The target is an HTH cro/C1-type domain-containing protein from Actinomycetes.

Target sequence: MDTTDQYTQEEIPLSPKGIGTWVRKRRQTLSITQQELATSTNVSRQAIARLEKGSPDVRLSTALDAIQALRGQGNGA

Starting minibinder: MSSERVKEILKRVLDRRYPSPKDNFFKILVALAIMNVLEKYKSREEAKRKAKKLVKEAVENLGLRLRENVDEVIDEIIDEIFA

Predicted structure:
């Protein structure tokens, strides 16, 4: 399977830095600022920044909400 | 199985089973392992087996401690998703 409807990811890496890099690259691909993502997920911009840096303190809800927002925003860009 | 339903199940079960903030990253790791296997595997039993393997490997690669009850937690989540 080449790419098709899965442009934005294959599997999200299972490491703090891998997750953070995935979030940053996907957000930048969608032209969404950290503040805009934070607003759409009801967290602070600092929470998004910590997620992108791979902080171990990130809450489950923050990570899942950010990832789903980035997957659900229009995977075809 | 909708991605919103999967997210709700993951958040509810993981936060209930691992309420301590010290497990925040571990919960993320388990959630993402399950999401990854659900993209590849359609069988309930295969999803369970592969999610447990992915979590174990990731924990070992990161030098973390595997929580003893994680197999039961993975079973609970996947059973609910496939229900």

All structures and binding effects described here are predicted by computation, and none has been measured in a lab.

## Lys40 and Ala58

What happens if the binder's Lys40 goes to Leu and Ala58 to Ile? The pair is computed to be strongly unfavorable. Leu40 cannot keep lysine's salt bridge to target Glu11, and binder Asn36 loses its hydrogen bond to the backbone of target Ile12. Ile58 still meets target Leu14, so the lost polar contacts may be responsible, though crowding at position 58 is also possible. The starting design remains the baseline.

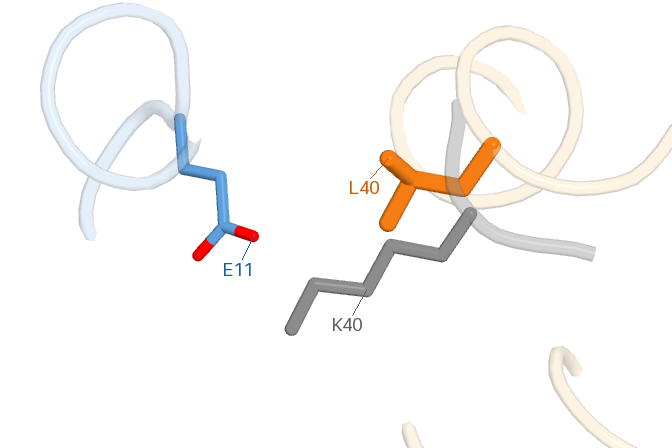
Lys40 to Leu near target Glu11, with the old side chain gray, the new one orange and the target blue. The close-ups each come from a single predicted structure, whose polar contacts are dashed; a bond that most other predictions lack is treated as absent in the text.

## Asp15 and Glu39

How does the binder fare with Asp15 to Met and Glu39 to Arg? This is a predicted gain, and both edits enter the baseline. Met15 rests against target Leu60, a nonpolar side chain that aspartate only grazes. Arg39 gives up a salt bridge with target Arg71 but lies against it and target Tyr7. The added packing may outweigh the repulsion between the arginines, though neither edit is tested alone.

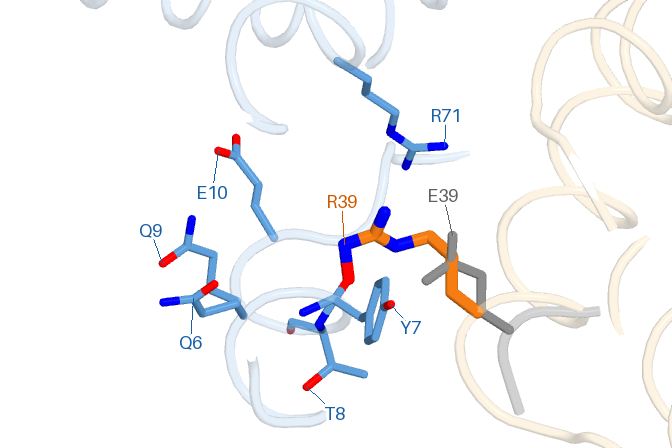
Glu39 to Arg, with target Tyr7, Glu10 and Arg71.

## Leu32

Does changing binder Leu32 to Ile matter? The edit is predicted to be tolerated, with essentially no change, so the baseline keeps leucine. Isoleucine holds on to target Ile12, Ile19 and Ile67 and adds target Leu14. This hydrophobic patch seems to accept either isomer.

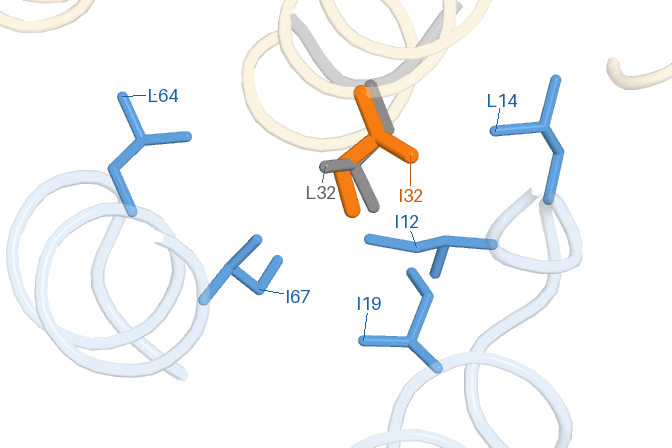
Leu32 to Ile among target Ile12, Leu14, Ile19 and Ile67.

## Leu62

What about Leu62 to Pro, in the binder's third helix? The result is a predicted loss. Leucine sits against target Ser15 and Pro16, whereas proline finds no lasting partner. Proline also lacks a backbone NH and may disturb the helix.

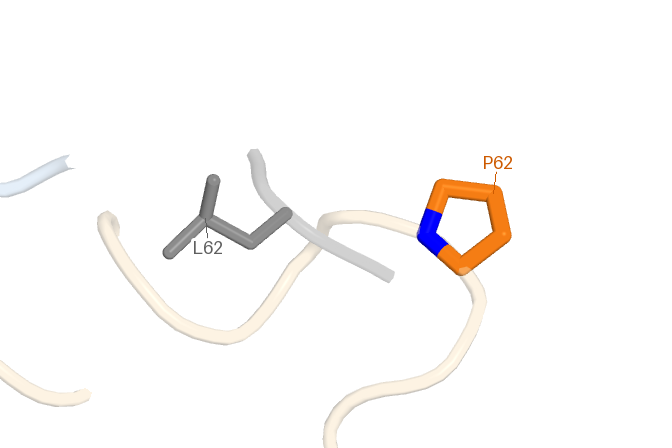
Leu62 to Pro, with the old binder overlaid on the new pose.

## Leu62 again

And if binder Leu62 goes to Asn? The computed effect is about neutral, and the edit is not kept. Asn62 stays beside target Ser15 and trades the contact with target Pro16 for a hydrogen bond to the backbone of target Leu14. That bond plausibly makes up for the lost packing.

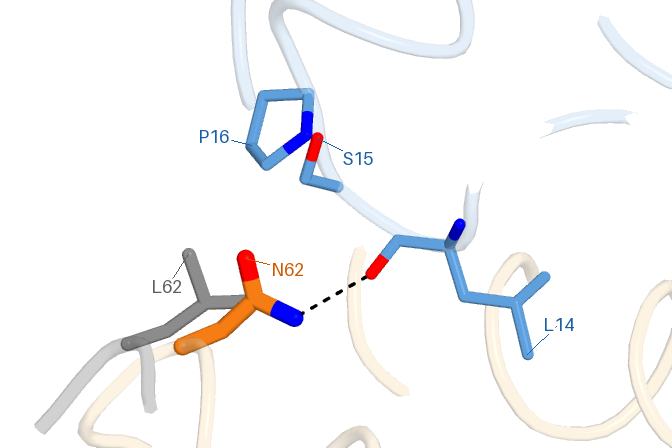
Leu62 to Asn beside target Leu14, Ser15 and Pro16.

## Ala33 and Leu62

What comes of pairing Ala33 to Leu with Leu62 to Tyr? This variant is predicted to be severely damaging. Both new binder side chains touch target Leu14, and Tyr62 hydrogen-bonds to its backbone. Elsewhere, binder Asn24 gains a bond to target Val58, but binder Ile28 slips off that residue and Asn36 loses its bond to target Ile12. The added bulk may be shifting the whole fit.

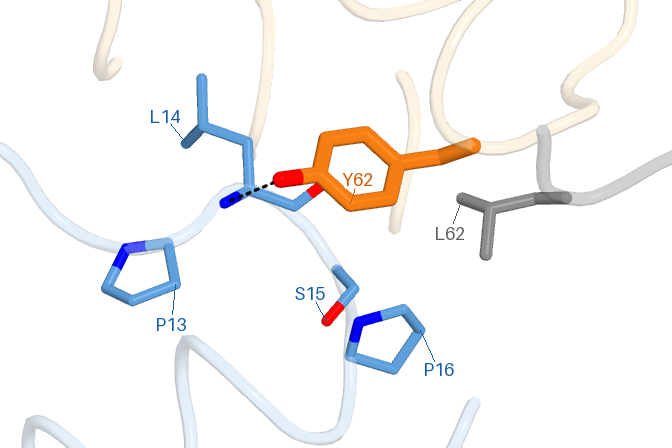
Leu62 to Tyr alongside target Pro13 through Pro16.

## Asn36

What does one extra methylene do, in binder Asn36 to Gln? It is computed to be favorable, and Gln36 joins the baseline. In this model, contact with target Glu11 replaces the hydrogen bond to the backbone of target Ile12, while binder Leu54 settles against target Leu14. The longer amide may let this target loop sit more comfortably.

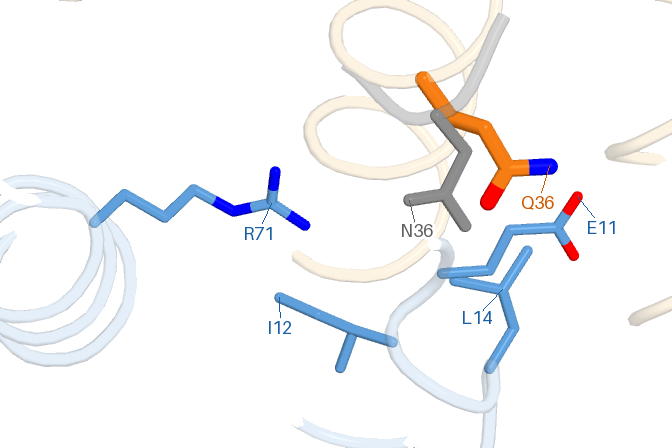
Asn36 to Gln near target Glu11, Ile12 and Leu14.

## Leu54 and Ala58

How do two aromatic edits, Leu54 to Phe and Ala58 to Tyr, play out? They bring a large predicted loss. Both original binder residues touch target Leu14, but afterward only Tyr58 does. There may be too little room for two rings around that leucine.

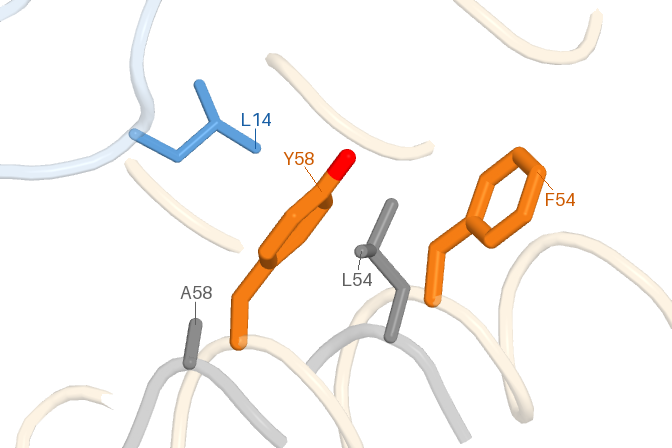
Leu54 to Phe and Ala58 to Tyr, with target Leu14.

## Leu32 and Ala58

What if binder Leu32 goes to Arg and Ala58 to Gln? The combination is computed to be highly unfavorable. No reliable binding arrangement emerges, so the new contacts are unknown. In the baseline, Leu32 nestles among target Leu14, Ile19 and Ile67, where burying a charge would probably be costly. Gln58 may contribute too.

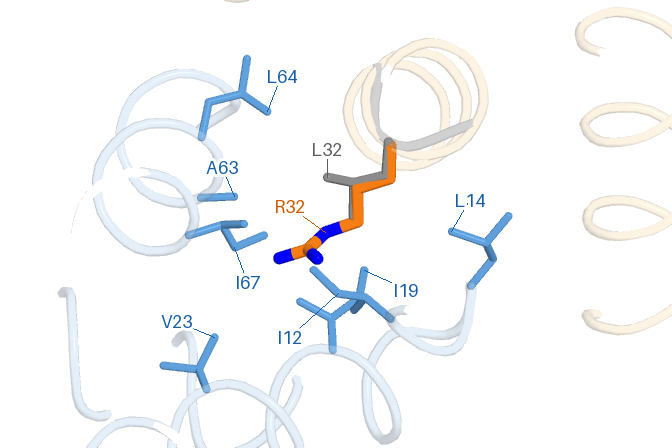
Leu32 to Arg, overlaid on the baseline pose near target Leu14, Ile19 and Ile67.

## Ile28 and Ala31

Where do Ile28 to Val and Ala31 to Lys take the binder? To a steep predicted loss, with its placement on the target uncertain. In the baseline, Ile28 meets target Val58, Leu60 and Ala63, and Ala31 faces target Leu64. A long, charged lysine seems poorly suited to that close nonpolar contact, although its effect cannot be separated from valine's.

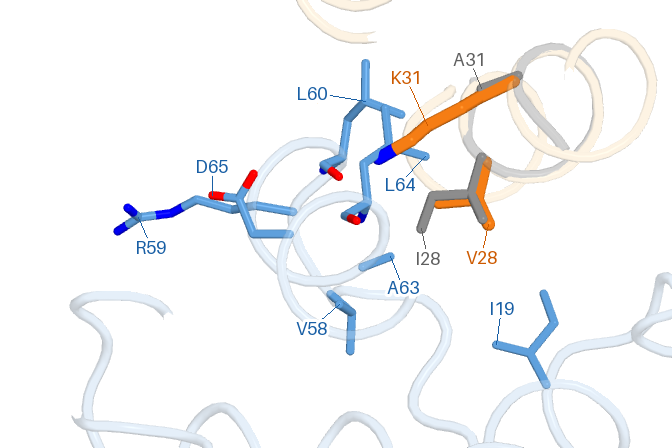
Ile28 to Val and Ala31 to Lys, overlaid on the baseline pose near target Val58, Leu60, Ala63 and Leu64.

## Lys7 and Ile28

What follows from Lys7 to Ile together with Ile28 to Thr? The pair is predicted to be advantageous and is carried forward. Binder Ile7 keeps the contact with target Leu64 but drops lysine's salt bridge to target Asp65 and hydrogen bond to target Gln68. Thr28 only brushes the patch that isoleucine covers.

Those losses do not explain the outcome, but neighboring changes might. Binder Asn24 now meets target Asp57, and binder Phe25 lies against target Pro56, with a hydrogen bond between their backbones. Perhaps the target loop can approach more closely.

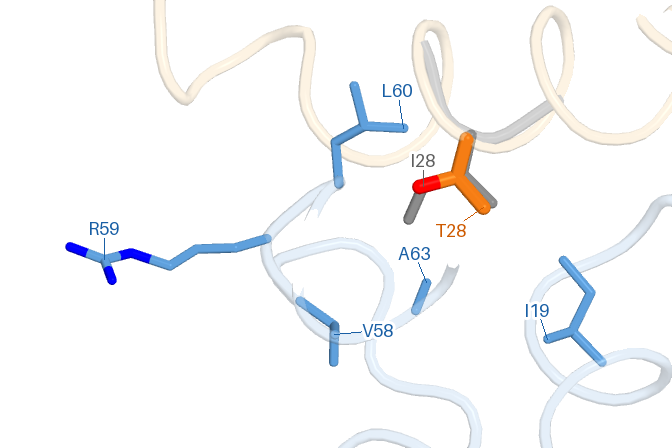
Ile28 to Thr, with target Ile19, Val58, Leu60 and Ala63.

## Back to Leu32

How is binder Leu32 to Tyr received? It is predicted to be very damaging. Tyrosine keeps target Leu14 and Ile67 and reaches target Ile12, but loses target Ile19. Since isoleucine is tolerated here, the ring's size or its polar hydroxyl is the likely problem.

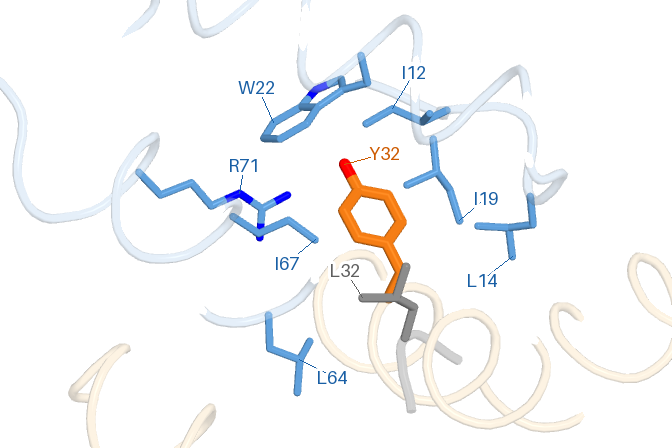
Leu32 to Tyr among target Ile12, Leu14, Ile19 and Ile67.

## Lys11 and Gln36

What is the effect of Lys11 to Tyr plus Gln36 to Leu? A large loss is predicted, and the binder has no dependable position on the target. In the current baseline, Lys11 forms a salt bridge with target Asp65, and Gln36 makes the hydrogen bond to target Ile12's backbone seen earlier with asparagine. Tyrosine lacks the charge and leucine the amide, so either edit could be responsible.

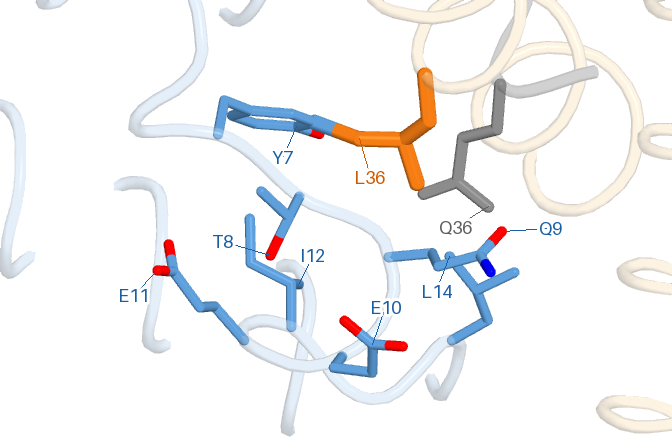
Gln36 to Leu near target Glu11, Ile12 and Leu14.

## Leu32 and Gln36

What if binder Leu32 grows to Phe while Gln36 shrinks to Ser? This is computed to be sharply unfavorable. Phe32 reaches target Trp22 but leaves target Leu14, and Ser36 appears too short to bond with target Ile12. The backbone bond between binder Phe25 and target Pro56 also disappears, suggesting a disturbance beyond the edited sites.

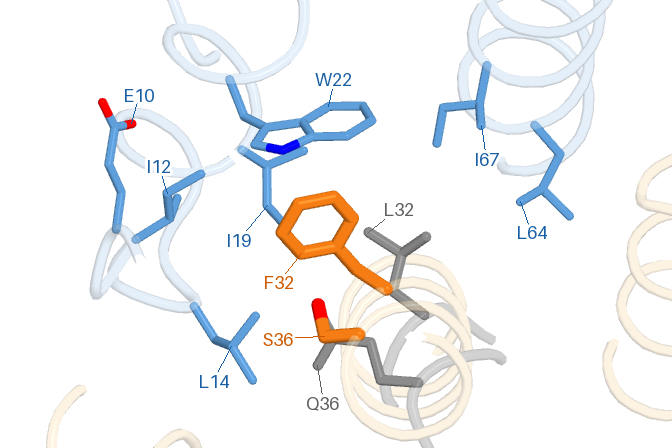
Leu32 to Phe and Gln36 to Ser, with target Ile12, Leu14, Ile19 and Trp22.

## Glu4 and Leu62

Do Glu4 to Leu and Leu62 to Ile make a difference? Predicted binding stays about level, and the baseline stands. Binder position 4 hardly reaches target Gln68 with either side chain. Ile62 keeps target Ser15 while losing target Pro16, which suggests, as the asparagine variant does, that this second contact is dispensable.

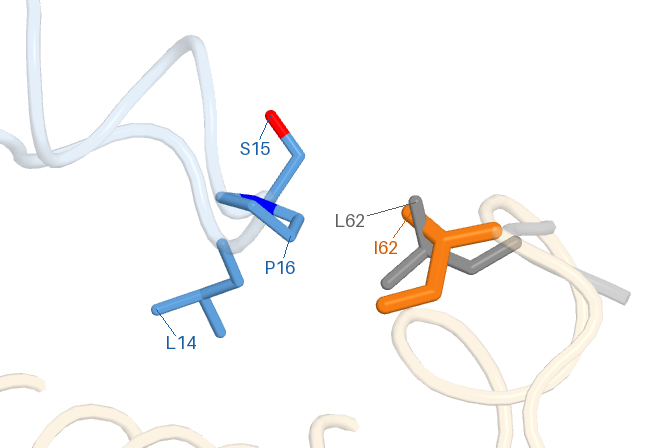
Leu62 to Ile beside target Leu14, Ser15 and Pro16.

## Lys27 and Arg39

How does Lys27 to Leu with Arg39 to Lys compare? It comes out as a predicted loss, and neither edit is kept. Binder position 27 touches target Leu60 either way. Lys39 exchanges an awkward proximity to target Arg71 for a salt bridge with target Glu10. That looks helpful, so the contacts leave this outcome unexplained.

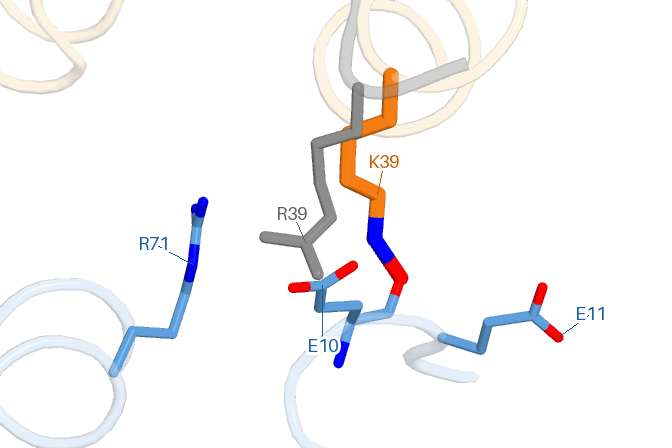
Arg39 to Lys, with target Glu10, Glu11 and Arg71.

## What the predictions favor

The best design carries Lys7 to Ile, Asp15 to Met, Ile28 to Thr, Asn36 to Gln and Glu39 to Arg. Together they give a large predicted gain over the start and a confidently modelled interface.

Final sequence: MSSERVIEILKRVLMRRYPSPKDNFFKTLVALAIMQVLRKYKSREEAKRKAKKLVKEAVENLGLRLRENVDEVIDEIIDEIFA

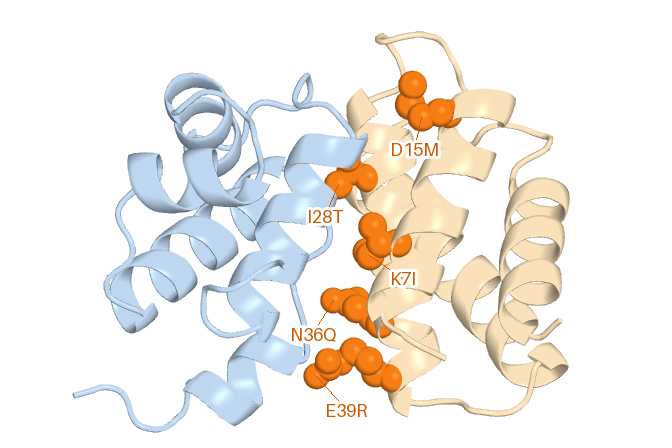
The final complex, with the target pale blue, the binder pale orange and side chains that differ from the start as orange spheres.

The predictions favor a largely nonpolar binder face. Binder Ile7 and Ala31 cover target Leu64, binder Leu14 meets target Leu60, and binder Phe25 lies against target Pro16, Ile19 and Pro56. Position 32 does best with leucine or isoleucine, while Leu54 and a small Ala58 suit target Leu14.

Polar binder contacts surround this face: a positive Lys11 for target Asp65, an amide at 36, preferably glutamine, for the backbone of target Ile12, and hydrogen bonds from Asn24 and Phe25 to the backbone of target Asp57 and Pro56. Binder position 62 accepts leucine, isoleucine or asparagine.

The predictions argue against binder Tyr32 and Pro62. With less certainty, because the edits come in pairs, they also discourage phenylalanine at 32, positive charge at 31 or 32, extra bulk at 33, 54 or 58, and removing the amide at 36.